Designing a minibinder for a NifB/NifX family protein

The target, a Geomonas NifB/NifX family molybdenum-iron cluster-binding protein or one domain of it: MELRVALASSDGIVVDQHFGRATRFSIYRLTDGGWEHLEDRDNIPACAGQEHADGMLEQTAEVISDCRGVAVARIGVTAMDVLLARRIFPFVLELPVGEALQVLQKSKLIHRAIKS

The starting binder, a 91-residue minibinder: MTKKETIEYIKEKLREFLEKFDELSKEEQKEIVKKLYDEYAPIASNKYQRAGLVAFEFIDAYIDKGQDNKEIFELYVEMILDMIDIGESFN

Structure prediction before any mutation:
């Protein structure tokens, strides 16, 4: 099973976005040679729409639904609940992408098998 | 107690907390979280250890919301344990 993670980054260099306001996620997969960048995914954040916060947070979680972890600069408790219900583990890591990936690689939680 | 001993104590108490979840009142859960936060915060010196403090704050807020999903609560505890281990690996 391929391990994927998302980083809430406006420029692909620094994890700089609040989850609820994230406009872009950089997606990486773990290989034998380390992290490999797969793609960037655009997102319409909850604060940009007219819908209530929970519906918009679910849409954002769906954008990264193939990921086991997500690095963000900030996140609220409601978004935490949405992500954890999907077994997507959030990490508050306002760091350069490379450092954030080092943290994510060390997580035993995101490497653990999930229920099927 | 040394820093290492304090961390192992905190981790032991987090595992006990998880095991006893169904036996604890909301007030008791918050007291445990606060006590462990207060013990970890002074020794969380690097930025990775300090990132682990956020997980304590989120589980505290989750308990206030009524704790209506034990499985999610357990994930919060596991996140704290994971971040403590990660933070120590950078020490």

Binder helices 3 and 4 cover a site that includes a helical stretch of the target (V77, M80, D81, L84), a strand (F89 to V92) and a further region running from E99 to R112. All structures and effects here come from computation, and none is measured by experiment. Each mutant is compared with the template, the best design so far, and every edit is in the binder.

1. What does K47L do in helix 3? Prediction: The mutant binds more weakly. Lysine lies against target L95 and forms a salt bridge with target E99. Leucine keeps the nonpolar contact but has no charge to offer, which probably accounts for the loss. Binder F90 also loses touch with target Q102 and V103.

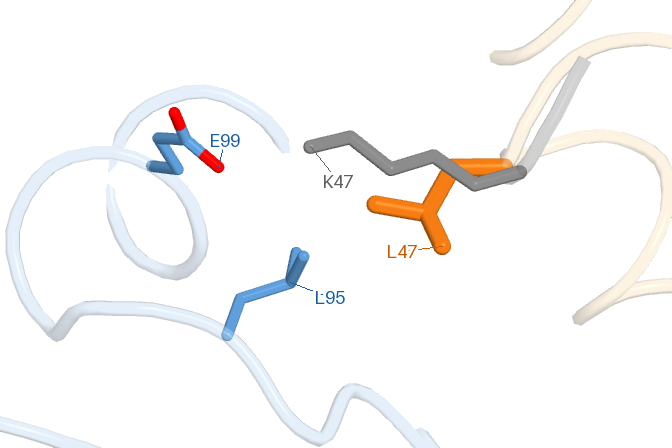
K47L beside target L95 and E99, with the old side chain gray, the new one orange and target residues blue. Only one of the repeated predictions is pictured each time, with dashes for its possible hydrogen bonds; the text goes by what most predictions agree on, which may be fewer bonds.

2. How does F58K, also in helix 3, fare? Prediction: It scores level with the template. Phenylalanine covers target I75, G76, V77 and M80. Lysine still reaches I75 and M80 and adds a hydrogen bond to the I75 backbone, which may make up for the smaller footprint.

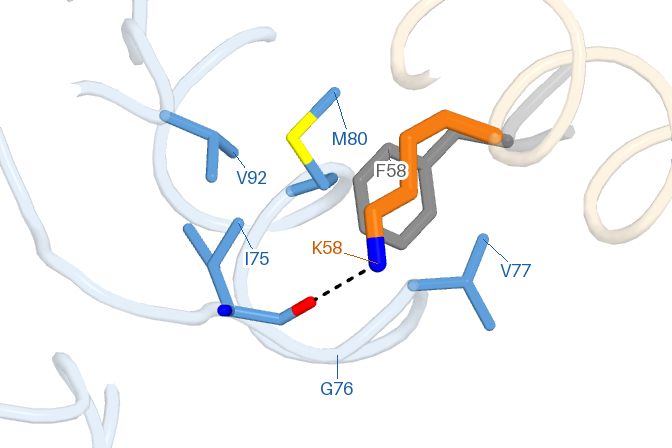
F58K with target I75, G76, V77, M80 and V92.

3. What follows from F58L? Prediction: Binding is tighter, and this mutant becomes the template. Leucine retains target I75 and M80 while giving up G76 and V77. Elsewhere, binder M83 gains target V103, and binder Y76 loses its hydrogen bond to target D81. The contacts alone do not explain the gain, though a smaller nonpolar side chain may fit more comfortably.

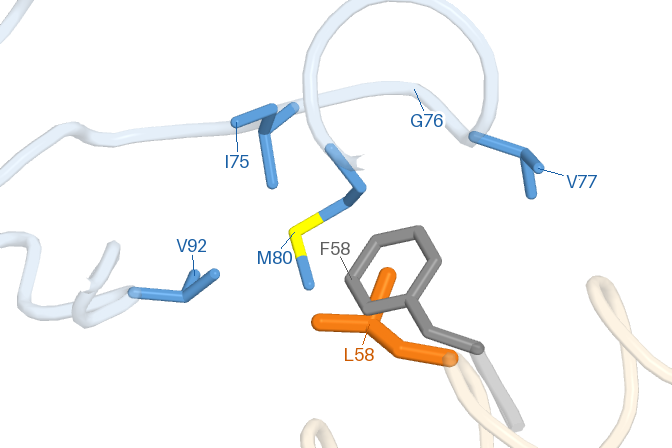
F58L with target I75, G76, V77, M80 and V92.

4. What is the effect of I72L in helix 4? Prediction: Binding is essentially unchanged, so the edit is not kept. Isoleucine touches target L84, and leucine extends to D81 as well. Binder A61 and Y62 gain contacts and the Y76 hydrogen bond returns, while M83 loses target V103. Either isomer appears to serve here.

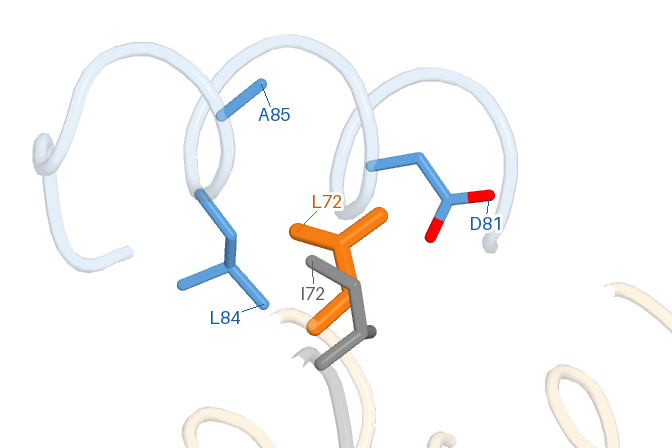
I72L near target D81, L84 and A85.

5. How does L58W compare with the template? Prediction: It is inferior by the score. Tryptophan keeps leucine's contacts with target I75 and M80 and adds V92, so wider contact is not enough. Since leucine also outscores phenylalanine, and slender lysine only matches that ring, this spot seems to prefer moderate size together with nonpolar character.

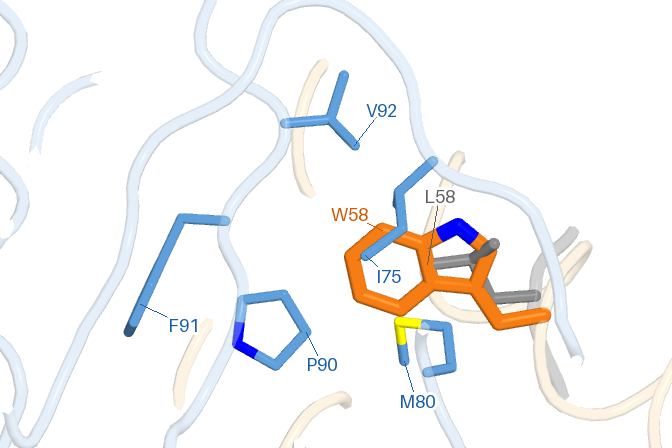
L58W among target I75, M80, P90, F91 and V92.

6. What happens with K47H+V54Y+D82H+F90W? Prediction: Binding is far weaker, and the binder settles in a different position. In helix 3, H47 lacks the salt bridge to target E99, although Y54 keeps target V92 and adds R74 and a hydrogen bond to the I75 backbone. In helix 4, D82 hydrogen-bonds to target S107 and the K108 backbone, whereas H82 only grazes K106. W90 gives up target Q102 and K106. Losing aspartate's hydrogen bonds is a plausible cause, but no edit can be singled out.

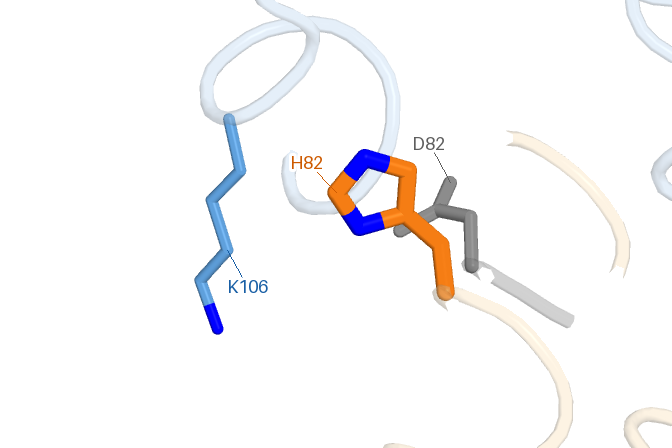
D82H near target K106, with the old binder laid onto the new pose.

7. What does M79S do in helix 4? Prediction: The edit weakens binding. Methionine reaches among target M80, L84, F89 and L109, while serine only brushes the last two. A short polar side chain probably suits these nonpolar surroundings poorly, at least in this template.

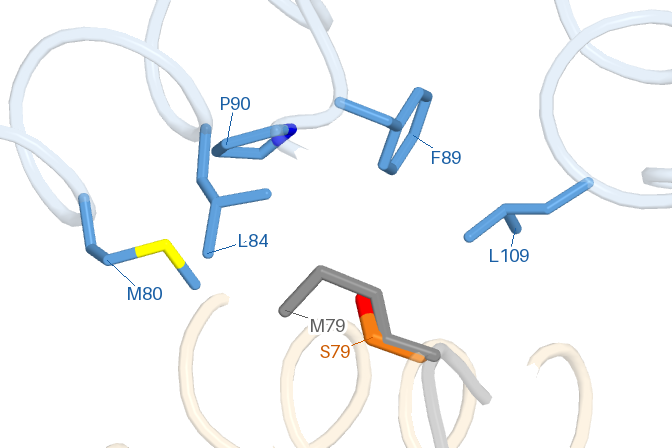
M79S with target M80, L84, F89, P90 and L109.

8. How does F90N, near the end of helix 4, fare? Prediction: It scores far below the template. Phenylalanine rests against target Q102 and K106, and asparagine replaces that packing with a hydrogen bond to K106. Binder D85 gains a salt bridge to target K108, but binder Y48, L75 and M79 all lose contacts. The ring may help seat the wider interface.

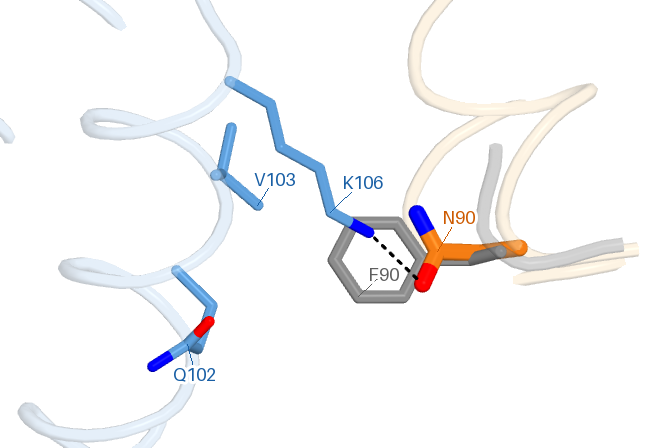
F90N beside target Q102, V103 and K106.

9. What comes of G52V+I72L+E78M+F90Y? Prediction: The mutant binds better, and all four edits enter the template. Position 52, in helix 3, makes no lasting contact with the target before or after, though valine could influence the helix itself. L72 adds target D81 and A85 to L84. M78 trades a salt bridge with target R112 for nonpolar contact with L109, and Y90 keeps target K106 while moving from Q102 to V103. I72L alone is neutral, so the gain probably involves the other edits, in unknown shares.

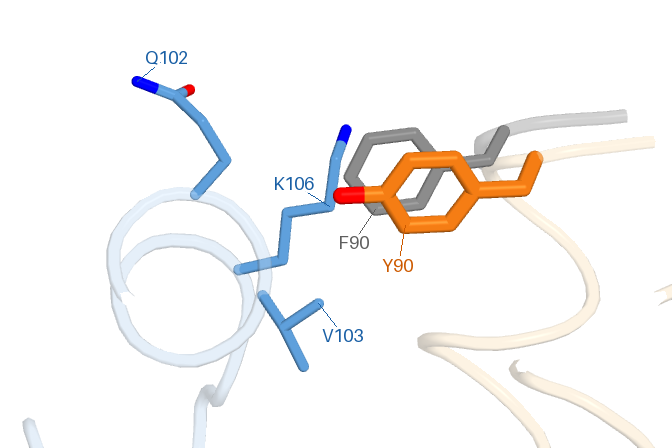
F90Y beside target Q102, V103 and K106.

10. What is the effect of L75F in helix 4? Prediction: It binds about as well as the template, which keeps leucine. Both side chains meet target L84, R87 and F89, and the ring also reaches I114. Lost contacts may offset that addition: binder Y48 no longer hydrogen-bonds to target E99, and binder M79 parts from target L84.

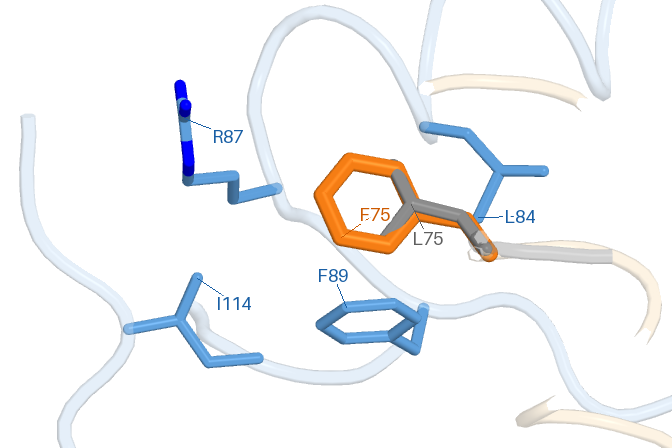
L75F with target L84, R87, F89 and I114.

11. What does A55Y do in helix 3? Prediction: The edit strengthens binding and joins the template. Alanine makes no persistent contact with the target. Tyrosine spans the gap, lying against target M80 and hydrogen-bonding to the backbone of P90 and V92. A ring with a polar tip seems well suited to a nonpolar patch beside an exposed strand backbone.

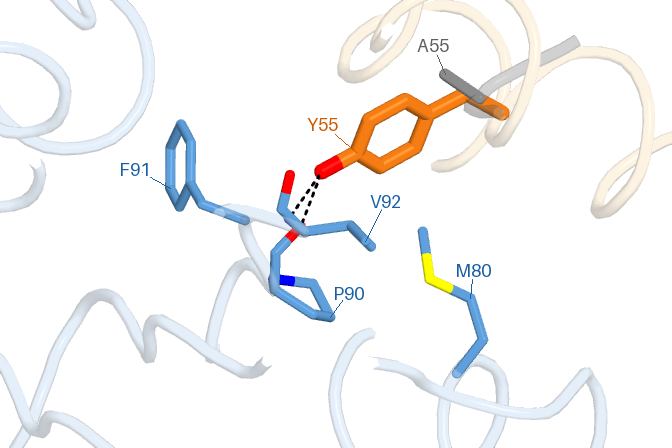
A55Y with target M80, P90, F91 and V92.

12. How does Y62F+Q67R+M78E+M79Y compare? Prediction: It binds far worse. F62, in helix 3, loosens tyrosine's contact with target D81, although R67, in the following loop, forms a salt bridge with that aspartate. E78 largely lets go of target L109. Y79 keeps target P90, F91 and L109 but exchanges F89 for M80, while binder Y55 loses M80. The two tyrosines may compete for space, but the blame cannot be divided among the edits.

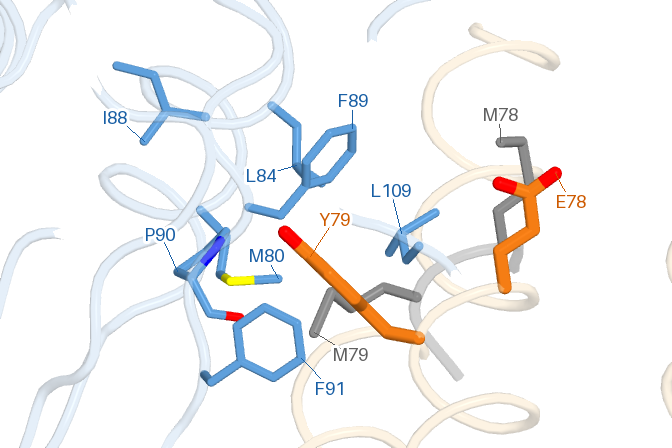
M79Y and M78E with target M80, L84, I88, F89, P90, F91 and L109.

13. What follows from E71F in helix 4? Prediction: The score hardly moves, and the template stands. Glutamate both lies against target R87 and forms a salt bridge with it. Phenylalanine keeps only the packing, and binder L75 loses its own contact with R87. Either the salt bridge contributes little or a ring against arginine compensates.

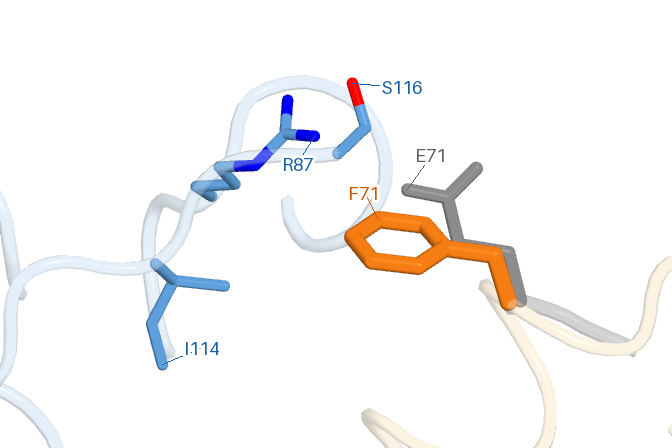
E71F near target R87, I114 and S116.

14. What happens with M79A? Prediction: Binding stays much the same, and methionine is retained. It contacts target F89, P90, F91 and L109, whereas alanine has only faint contacts. Binder I86 takes over target F91 from binder M83. The contacts do not explain why alanine is tolerated when serine is not. Serine's polarity may matter, or Y55, absent from that earlier template, may now support this region.

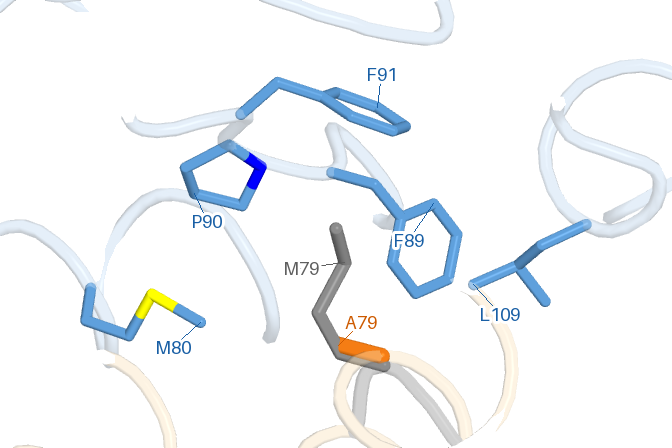
M79A with target M80, F89, P90, F91 and L109.

15. How does M78Q fare? Prediction: It neither strengthens nor weakens binding appreciably, so the template is unchanged. Glutamine lies against target L109 as methionine does. The two are similar in length, which suggests that this contact needs reach more than a nonpolar tip.

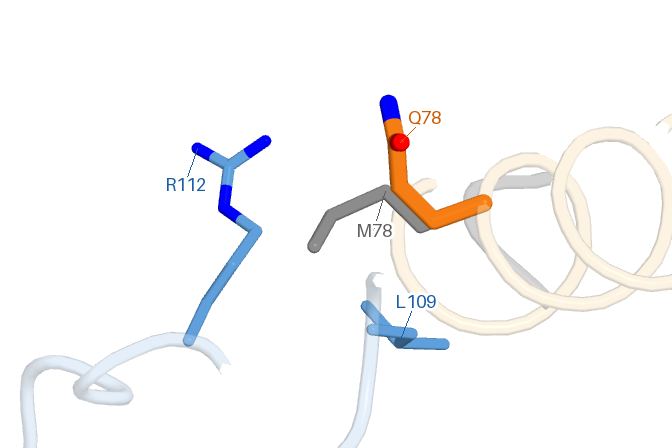
M78Q near target L109 and R112.

16. What comes of Y48N+Y55H+E71Q+M83R? Prediction: The mutant scores about the same and is not adopted. In helix 3, N48 loses the hydrogen bond to target E99 and most contact with V103, and H55 only skims the residues that tyrosine engages. Binder K47 also loses target L95 and E99. In helix 4, Q71 gives up the salt bridge to target R87. R83 keeps target F91 and adds a hydrogen bond to the V92 backbone, perhaps standing in for Y55, but the contacts do not fully explain why so many losses are tolerated.

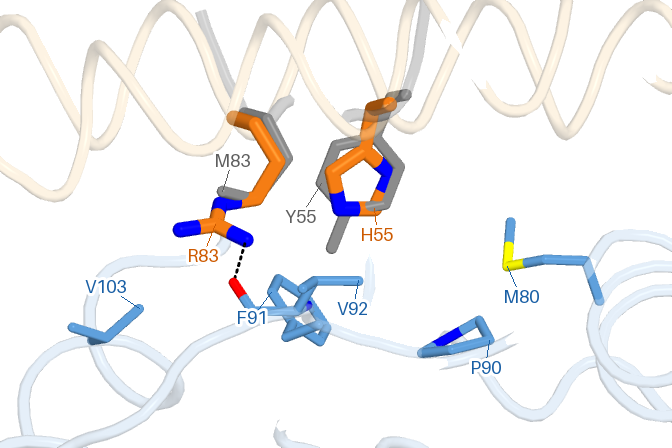
Y55H and M83R with target M80, P90, F91, V92 and V103.

The best design is the template from mutant 11, carrying G52V+A55Y+F58L+I72L+E78M+F90Y. It is predicted to bind far more tightly than the starting binder, with a confidently modelled interface.

Its sequence: MTKKETIEYIKEKLREFLEKFDELSKEEQKEIVKKLYDEYAPIASNKYQRAVLVYFELIDAYIDKGQDNKELFELYVMMILDMIDIGESYN

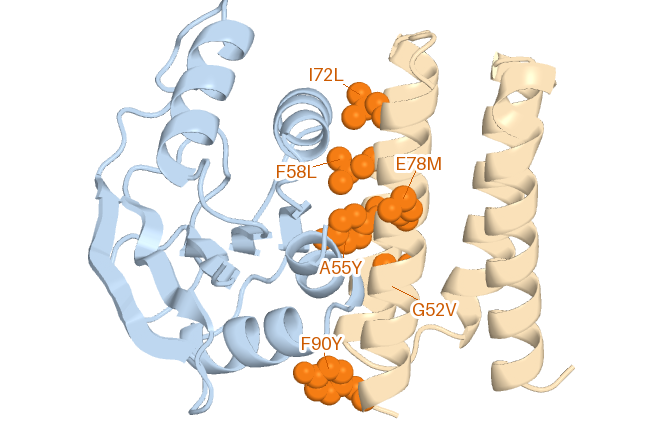
The final complex, with the target pale blue, the binder pale orange and side chains that differ from the start shown as orange spheres.

What does this target want from a binder? On helix 3, the predictions favor a medium-sized nonpolar side chain, leucine, at position 58 near target V77 and M80. They favor tyrosine at 55, covering target M80 and hydrogen-bonding to the strand backbone, and lysine at 47, opposite target E99. On helix 4, they favor phenylalanine or tyrosine at 90, against target K106. Aspartate at 82, which hydrogen-bonds around target S107 to L109, looks worth keeping, although it is never changed alone. Binder L72, L75, Y76, M79, M83 and I86 supply much of the remaining nonpolar contact.

Positions 71, 72, 75 and 78 tolerate the single edits tried, and 79 accepts alanine in the final template. The predictions argue against leucine at 47, tryptophan at 58, serine at 79 and, most strongly among single edits, asparagine at 90. Histidine at 82, tryptophan at 90 and tyrosine at 79 deserve caution, though each appears only within a poorly scoring combination.